What a binder for a putative acetyltransferase needs, asked and answered one change at a time

The target is a putative acetyltransferase from Pseudoruegeria, and the sequence shown may be one domain of it.
Target sequence: MTASSASSPPDGGIRPARPADAPRLQAIACRAIDHGYRRFLGNKAVDYYLESGASDREVARHIAHATVAEGEDGLLGFYVVLEDLLHLLIVDPPAQGRGVGAQLLRAAEAAIAAEGHARARLEIHAGNEAAQRFYARHGWQDAGFLADPDGLARRLRMEKHL
Starting binder: NEMSIEELLEILRDIMEDARELIEEEEEEEEEEEEEEESAAYEAYQAFQKLYNLLENAEGHMTPKEAMDFFEKKIQELFQF
Every structure and every effect on binding described here is computed, not measured.

Two places on the binder change in the first step. Ala40, at the start of helix 2, packs on the target's Phe40, while Ile75, in helix 3, only grazes the target's Tyr48, Tyr49 and Leu152. If we make the changes Ala40Pro/Ile75Leu, do we lose affinity?

No, we are predicted to gain it, and both changes carry forward into the current lead. Pro40 still packs on the target's Phe40 and now reaches Gly127 as well. Leu75 settles firmly on Tyr48. A likely reason is better nonpolar contact in both places, though the step does not say which change matters more.

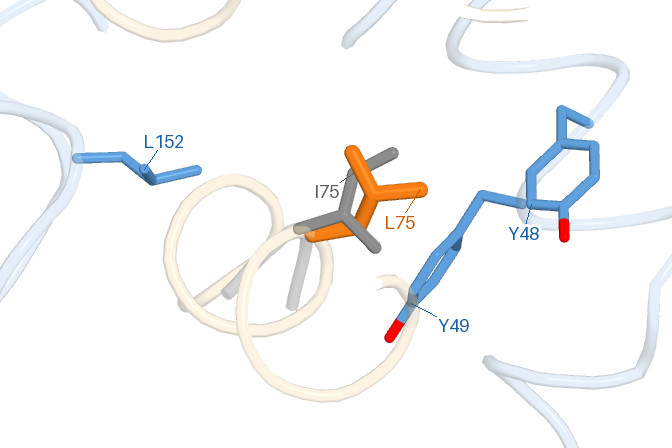
Ile75Leu in close-up, with the old side chain in gray, the new one in orange and the target's Tyr48, Tyr49 and Leu152 in blue. In every panel, a dashed line is a polar contact in that particular model; some don't hold up in repeat predictions, and the text doesn't count them.

Next come Glu38, in the loop before helix 2, which has no steady contact with the target, and Phe81, the binder's last residue, which packs on the target's Ala32, Ile33, Tyr37 and Ile90. Describe the binding consequence of the Glu38Lys/Phe81Ala variant.

None, by prediction, so the current lead stays as it was. Lys38 finds no steady partner either, and Ala81 makes only loose contacts, among them Tyr37, His87 and Tyr135. Perhaps the bulk of Phe81 adds little here, but with two changes made together, one could be masking the other.

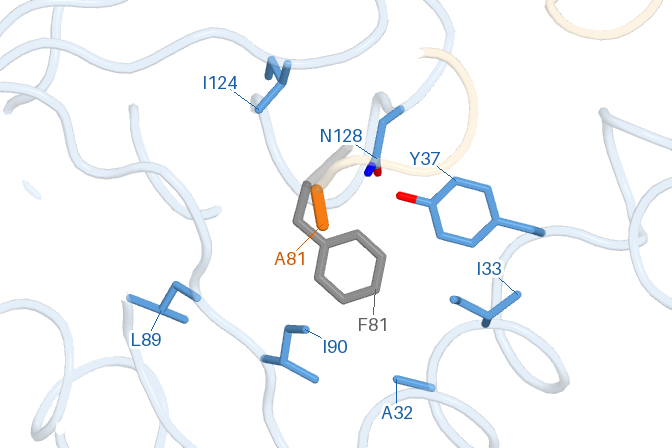
Phe81Ala in close-up, with the target's Ala32, Ile33, Tyr37, Leu89, Ile90, Ile124 and Asn128.

Now three nonpolar residues change at once. In helix 2, Phe48 packs on the target's Leu41 and Ala45, and Leu51 packs on Leu152. In helix 3, Phe79 packs on Ile33, Tyr37, Leu41, Val46 and Tyr49. For my report I need a short answer, if you would be so kind: what is the expected effect of Phe48Ile/Leu51Glu/Phe79Leu on binding?

It is expected to diminish binding, and by a large margin, so none of the three is kept. The model no longer settles on a dependable arrangement of the two proteins, which leaves no new contacts to interpret. Putting a charged Glu51 where a nonpolar residue met Leu152 is a plausible contributor, but the three changes cannot be separated here.

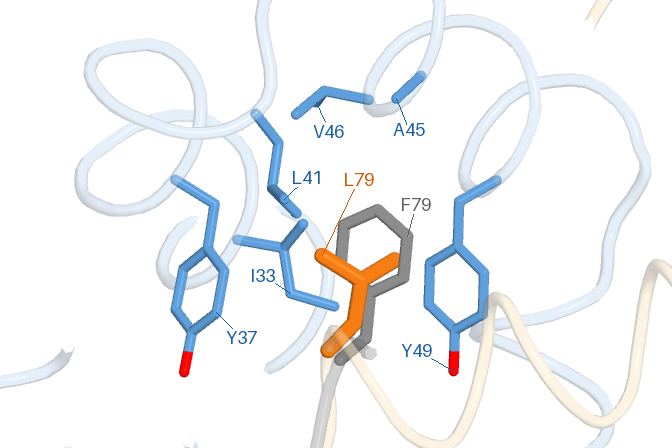
Phe79Leu in close-up, with the target's Ile33, Tyr37, Leu41, Ala45, Val46 and Tyr49.

Lys50, in helix 2, uses its side chain to hydrogen-bond the backbone of the target's Gly151 and also packs on Leu152. Phe70, in helix 3, has no steady contact. Could you give me your best estimate of whether Lys50Arg/Phe70Lys strengthens, weakens or preserves binding to the target?

It weakens binding, by this computed estimate, and the current lead stands. On paper the new contacts look good: Arg50 hydrogen-bonds the backbone of both Gly151 and Leu152, and Lys70 forms a salt bridge with Asp150. Elsewhere, though, the binder's Leu51 loses its packing on Leu152, and Glu77 loses a hydrogen bond to that residue's backbone. Those losses may outweigh the added charge pairs, but the contacts do not settle the matter.

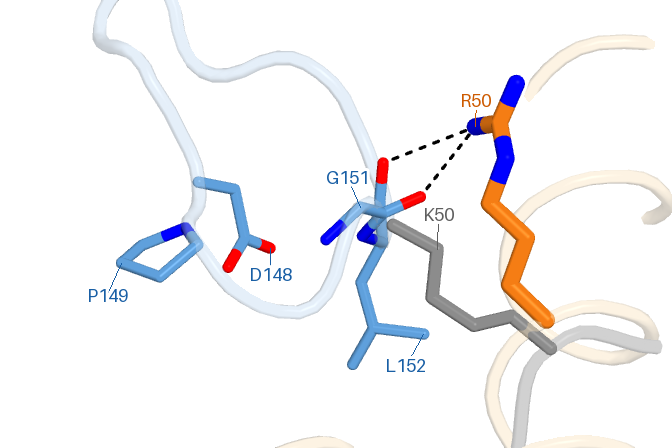
Lys50Arg in close-up, with the target's Asp148, Pro149, Gly151 and Leu152.

Leu22, in helix 1, lies loosely against the target's loop from Arg38 to Gly42. Glu72, in helix 3, packs on Ala54 and forms a salt bridge with Arg57. My supervisor asked me to check this, so I would be grateful for your help: is the Leu22Ala/Glu72Leu version a better binder than the current lead?

No, it is predicted to be a much poorer binder, and neither change is kept. Ala22 has no steady contact, and Leu72 merely brushes Ser52 and Arg57. The likeliest cost is the lost salt bridge, since leucine has no charge to offer Arg57, although the smaller residue at 22 may also contribute.

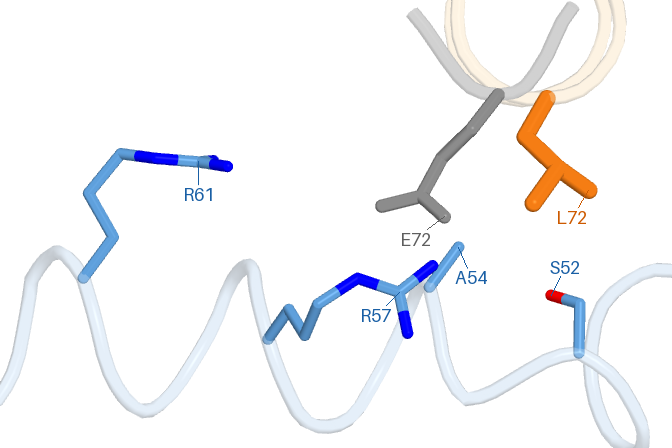
Glu72Leu in close-up, with the target's Ser52, Ala54, Arg57 and Arg61.

In helix 2, Glu43 forms a salt bridge with the target's Arg154. At the chain's end, Phe81 again packs on Ala32, Ile33, Tyr37 and Ile90. I need a binder at least as good as the current lead. Does the Glu43Phe/Phe81Trp variant clear that bar?

Yes, it is predicted to match it, though without an advantage nothing carries forward. Phe43 makes no steady contact, so the salt bridge is simply gone. Trp81 packs on Tyr37, Phe40 and Asn128, and its backbone hydrogen-bonds Tyr37. The new aromatic packing may offset the missing charge pair.

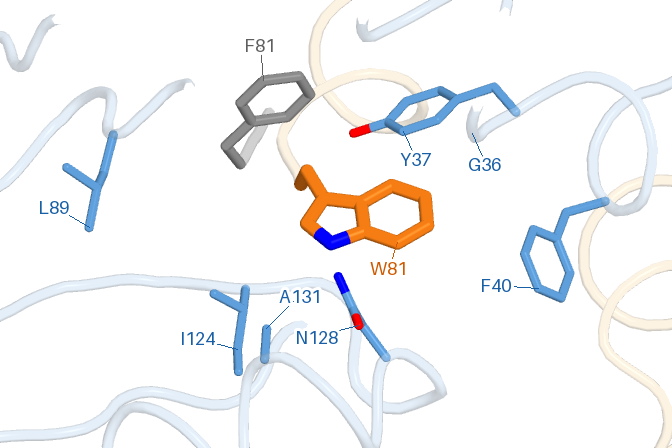
Phe81Trp in close-up, with the target's Gly36, Tyr37, Phe40, Leu89, Ile124, Asn128 and Ala131.

Ala44, in helix 2, packs on the target's Leu41, and Leu75, gained in the first step, packs on Tyr48. If we make the changes Ala44Ile/Leu75Gln, do we lose affinity?

Yes, predicted affinity falls, and the current lead keeps Ala44 and Leu75. The contacts themselves do not show why: Ile44 touches both Leu41 and His125, and Gln75 packs on Tyr48 and Tyr49. One possible reason is that a polar glutamine suits this aromatic patch less well than a nonpolar leucine.

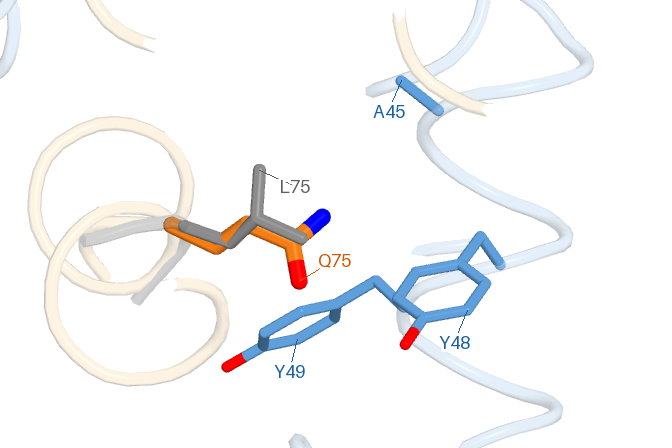
Leu75Gln in close-up, with the target's Ala45, Tyr48 and Tyr49.

Helix 3 is altered twice in the next step. Glu72 holds its salt bridge with the target's Arg57 and packs on Ala54, while the side chain of Lys74 hydrogen-bonds the backbone of Asp150 and packs on Leu152. Describe the binding consequence of the Glu72Ser/Lys74Phe variant.

Decline, and a large one by prediction, so both residues stay as they were. Ser72 barely meets Arg57, and Phe74 keeps the packing on Leu152 without the hydrogen bond. Neither newcomer can replace the polar or charged interaction it removes, which probably explains much of the drop, though not how the blame divides.

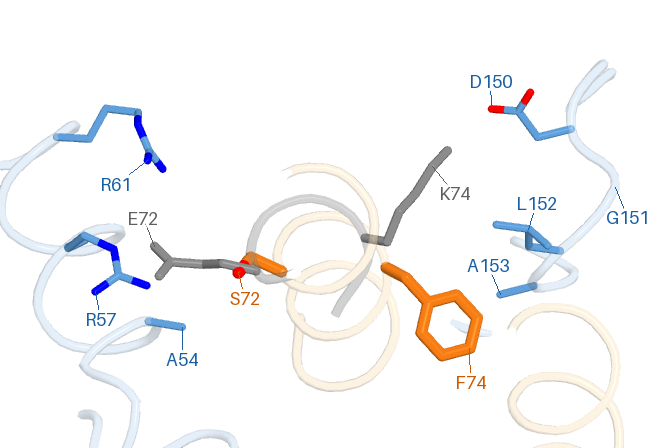
Glu72Ser and Lys74Phe in close-up, with the target's Ala54, Arg57, Arg61, Asp150, Gly151, Leu152 and Ala153.

Ile15, in helix 1, packs on the target's Lys44 and Ala45. Gln76, in helix 3, packs on Tyr49 and Glu58. For my report I need a short answer, if you would be so kind: what is the expected effect of Ile15Phe/Gln76Asn on binding?

It is expected to enhance binding, and both changes join the current lead. Phe15 keeps its old neighbors and adds Tyr48, while Asn76 still packs on Tyr49 and Glu58 and now hydrogen-bonds both. The larger aromatic surface and the new polar contacts are both reasonable explanations, and they arrive together.

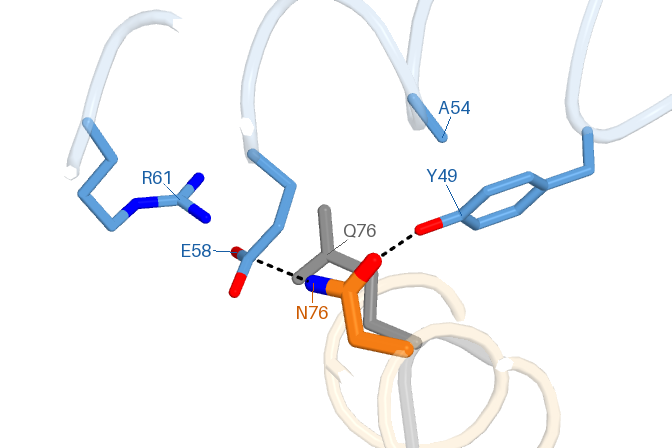
Gln76Asn in close-up, with the target's Tyr49, Ala54, Glu58 and Arg61.

Three positions change next. Glu38 has no steady contact, Ala47 in helix 2 packs on the target's Leu152, and Glu77 in helix 3 sits near Asp148, a residue of the same charge. Could you give me your best estimate of whether Glu38Asn/Ala47Ser/Glu77Lys strengthens, weakens or preserves binding to the target?

It preserves binding, by this computed estimate, and the current lead is unchanged. Asn38 only grazes Glu129 and Arg154, Ser47 hydrogen-bonds His125, and Lys77 packs on Arg155. Removing one like-charge pairing may bring little benefit if Lys77 then lies beside another positive residue.

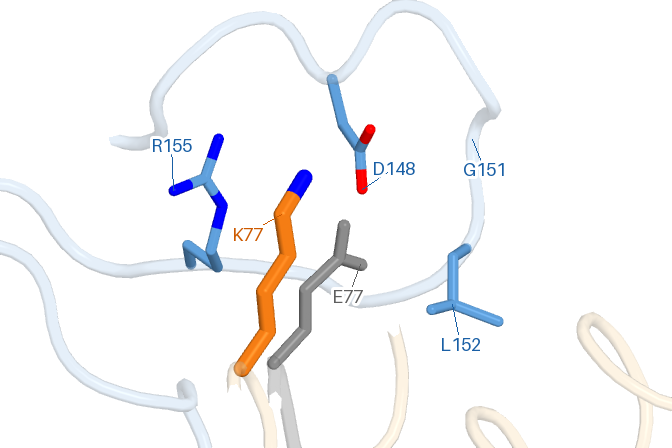
Glu77Lys in close-up, with the target's Asp148, Gly151, Leu152 and Arg155.

Ile11, in helix 1, packs on the target's Tyr48, Ala44 packs on Leu41, and Phe79 packs on Ile33, Tyr37, Leu41, Val46 and Tyr49. My supervisor asked me to check this, so I would be grateful for your help: is the Ile11Lys/Ala44Ile/Phe79Leu version a better binder than the current lead?

No, the two are predicted to be on par, so nothing is carried forward. Lys11 still packs on Tyr48, and Ile44 reaches Phe40, Leu41 and His125. Leu79 loses Val46 but keeps its other neighbors, and its backbone hydrogen-bonds Tyr37. Leucine is still nonpolar, which may be why this pocket accepts it here.

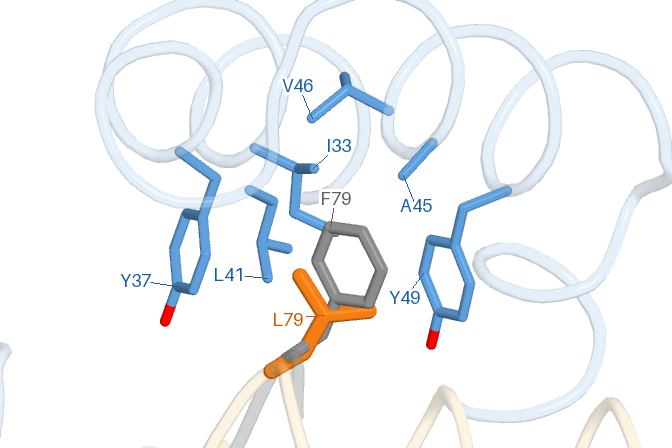
Phe79Leu in close-up, with the target's Ile33, Tyr37, Leu41, Ala45, Val46 and Tyr49.

Helix 3 now takes three changes: Lys74, which hydrogen-bonds the backbone of the target's Asp150 and packs on Leu152; Glu77, close to the like-charged Asp148; and Phe79, in its nonpolar pocket. I need a binder at least as good as the current lead. Does the Lys74Ile/Glu77Gln/Phe79Trp variant clear that bar?

No, it is predicted to fall short, and all three are dropped. Ile74 still packs on Leu152, Gln77 only skims Asp148 and Arg155, and Trp79 keeps the contacts of Phe79 while adding Ala45. With Trp79 so well placed, the hydrogen bond that isoleucine cannot make is a likelier source of the loss, though this remains an inference.

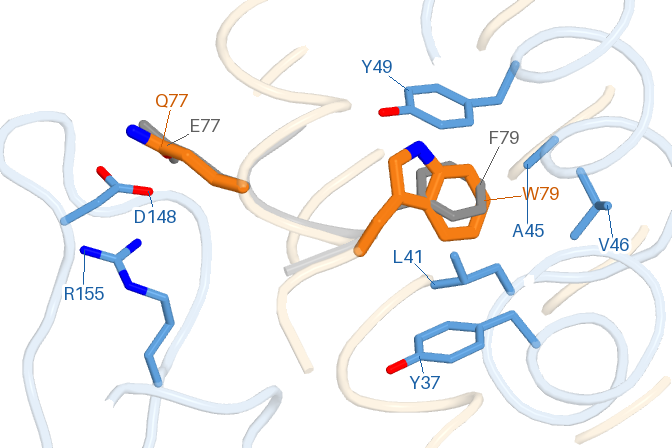
Phe79Trp and Glu77Gln in close-up, with the target's Tyr37, Leu41, Ala45, Val46, Tyr49, Asp148 and Arg155.

Back in helix 2, Phe48 packs on the target's Leu41 and Ala45, and Leu54 lightly touches Leu152. If we make the changes Phe48Gln/Leu54Glu, do we lose affinity?

Yes, affinity is predicted to fall, and the current lead keeps both residues. Gln48 only grazes Leu41 and Ala45, and Glu54 only grazes Asp150 and Leu152. Polar glutamine is a poor match for the nonpolar surface that Phe48 covered, and a negative charge near Asp150 may not help either.

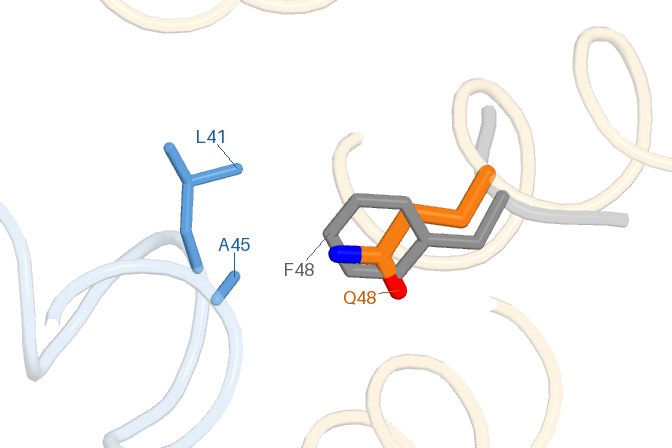
Phe48Gln in close-up, with the target's Leu41 and Ala45.

Two mild changes follow. Ile11 packs on the target's Tyr48, and Ala41, in helix 2, barely meets Phe40. Describe the binding consequence of the Ile11Leu/Ala41Val variant.

None, by prediction, so the current lead remains. Leu11 packs on Tyr48 just as Ile11 did, and Val41 touches only the edges of Arg39 and Phe40. Swapping one nonpolar residue for another of similar character probably leaves little to gain or lose.

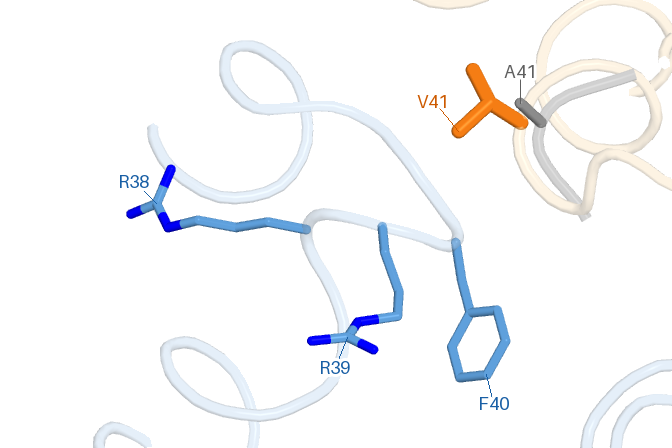
Ala41Val in close-up, with the target's Arg38, Arg39 and Phe40.

Glu43 now only skirts the target's His125, Gly127 and Arg154. Ala47 packs on Leu152, and Phe81 packs on Ile33, Tyr49, Ser55, Glu58, Leu88 and Ile90. For my report I need a short answer, if you would be so kind: what is the expected effect of Glu43His/Ala47Ser/Phe81Ala on binding?

It is expected to enhance binding, and all three changes enter the current lead. His43 packs on Ala126, Gly127 and Arg154. Ser47 still packs on Leu152, and its side chain hydrogen-bonds His125 and the backbone of Ala153. Ala81 packs on Leu122 and Tyr135, while its backbone hydrogen-bonds Tyr135 and the backbone of His87. The added polar contacts may explain the gain, but no single change can claim it.

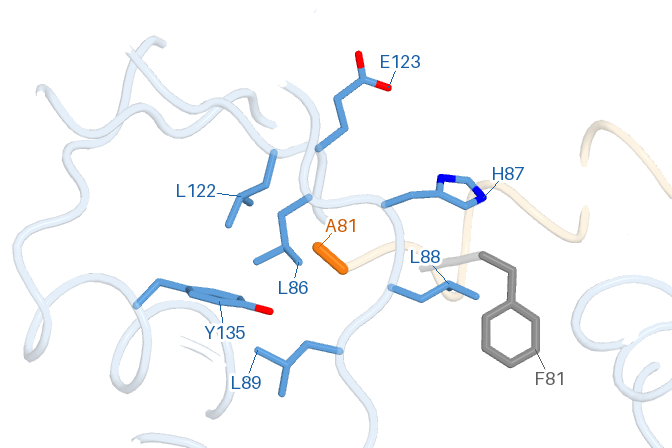
Phe81Ala in close-up, the old binder laid onto the new pose, with the target's Leu86, His87, Leu88, Leu89, Leu122, Glu123 and Tyr135.

Which design leads overall? It is this last one, predicted to bind far better than the starting binder. It carries Ile15Phe, Ala40Pro, Glu43His, Ala47Ser, Ile75Leu, Gln76Asn and Phe81Ala.
Final binder: NEMSIEELLEILRDFMEDARELIEEEEEEEEEEEEEEESPAYHAYQSFQKLYNLLENAEGHMTPKEAMDFFEKKLNELFQA

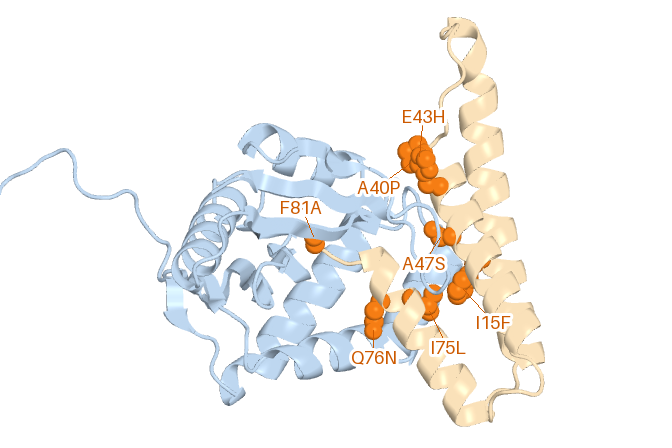
The whole final complex, with the target in pale blue, the binder in pale orange and the side chains that differ from the start as orange spheres.

So what does this target want from a binder? The predictions favor nonpolar side chains over its nonpolar and aromatic patches: Phe15 and Leu75 near Tyr48, Phe48 on Ala45, Leu51 on Leu152, and a large nonpolar residue at 79. Leucine at 79 appears once in a steep loss and once in a neutral step, so phenylalanine is not strictly required.

They also favor an acid at 72 to pair with Arg57, and a lysine at 74 to hydrogen-bond the backbone of Asp150. Both replacements tried at each position came with losses, always alongside other changes. Asn76 and Ser47 suit spots where small polar side chains can hydrogen-bond; serine at 47 was neutral in one step and part of a gain in another.

What is best avoided? Chiefly, polar or charged residues at 48, 51 and 75, and the loss of the charged side chains at 72 and 74. Positions 11, 38 and 81 look more forgiving, since none of the changes tried there came with a predicted loss.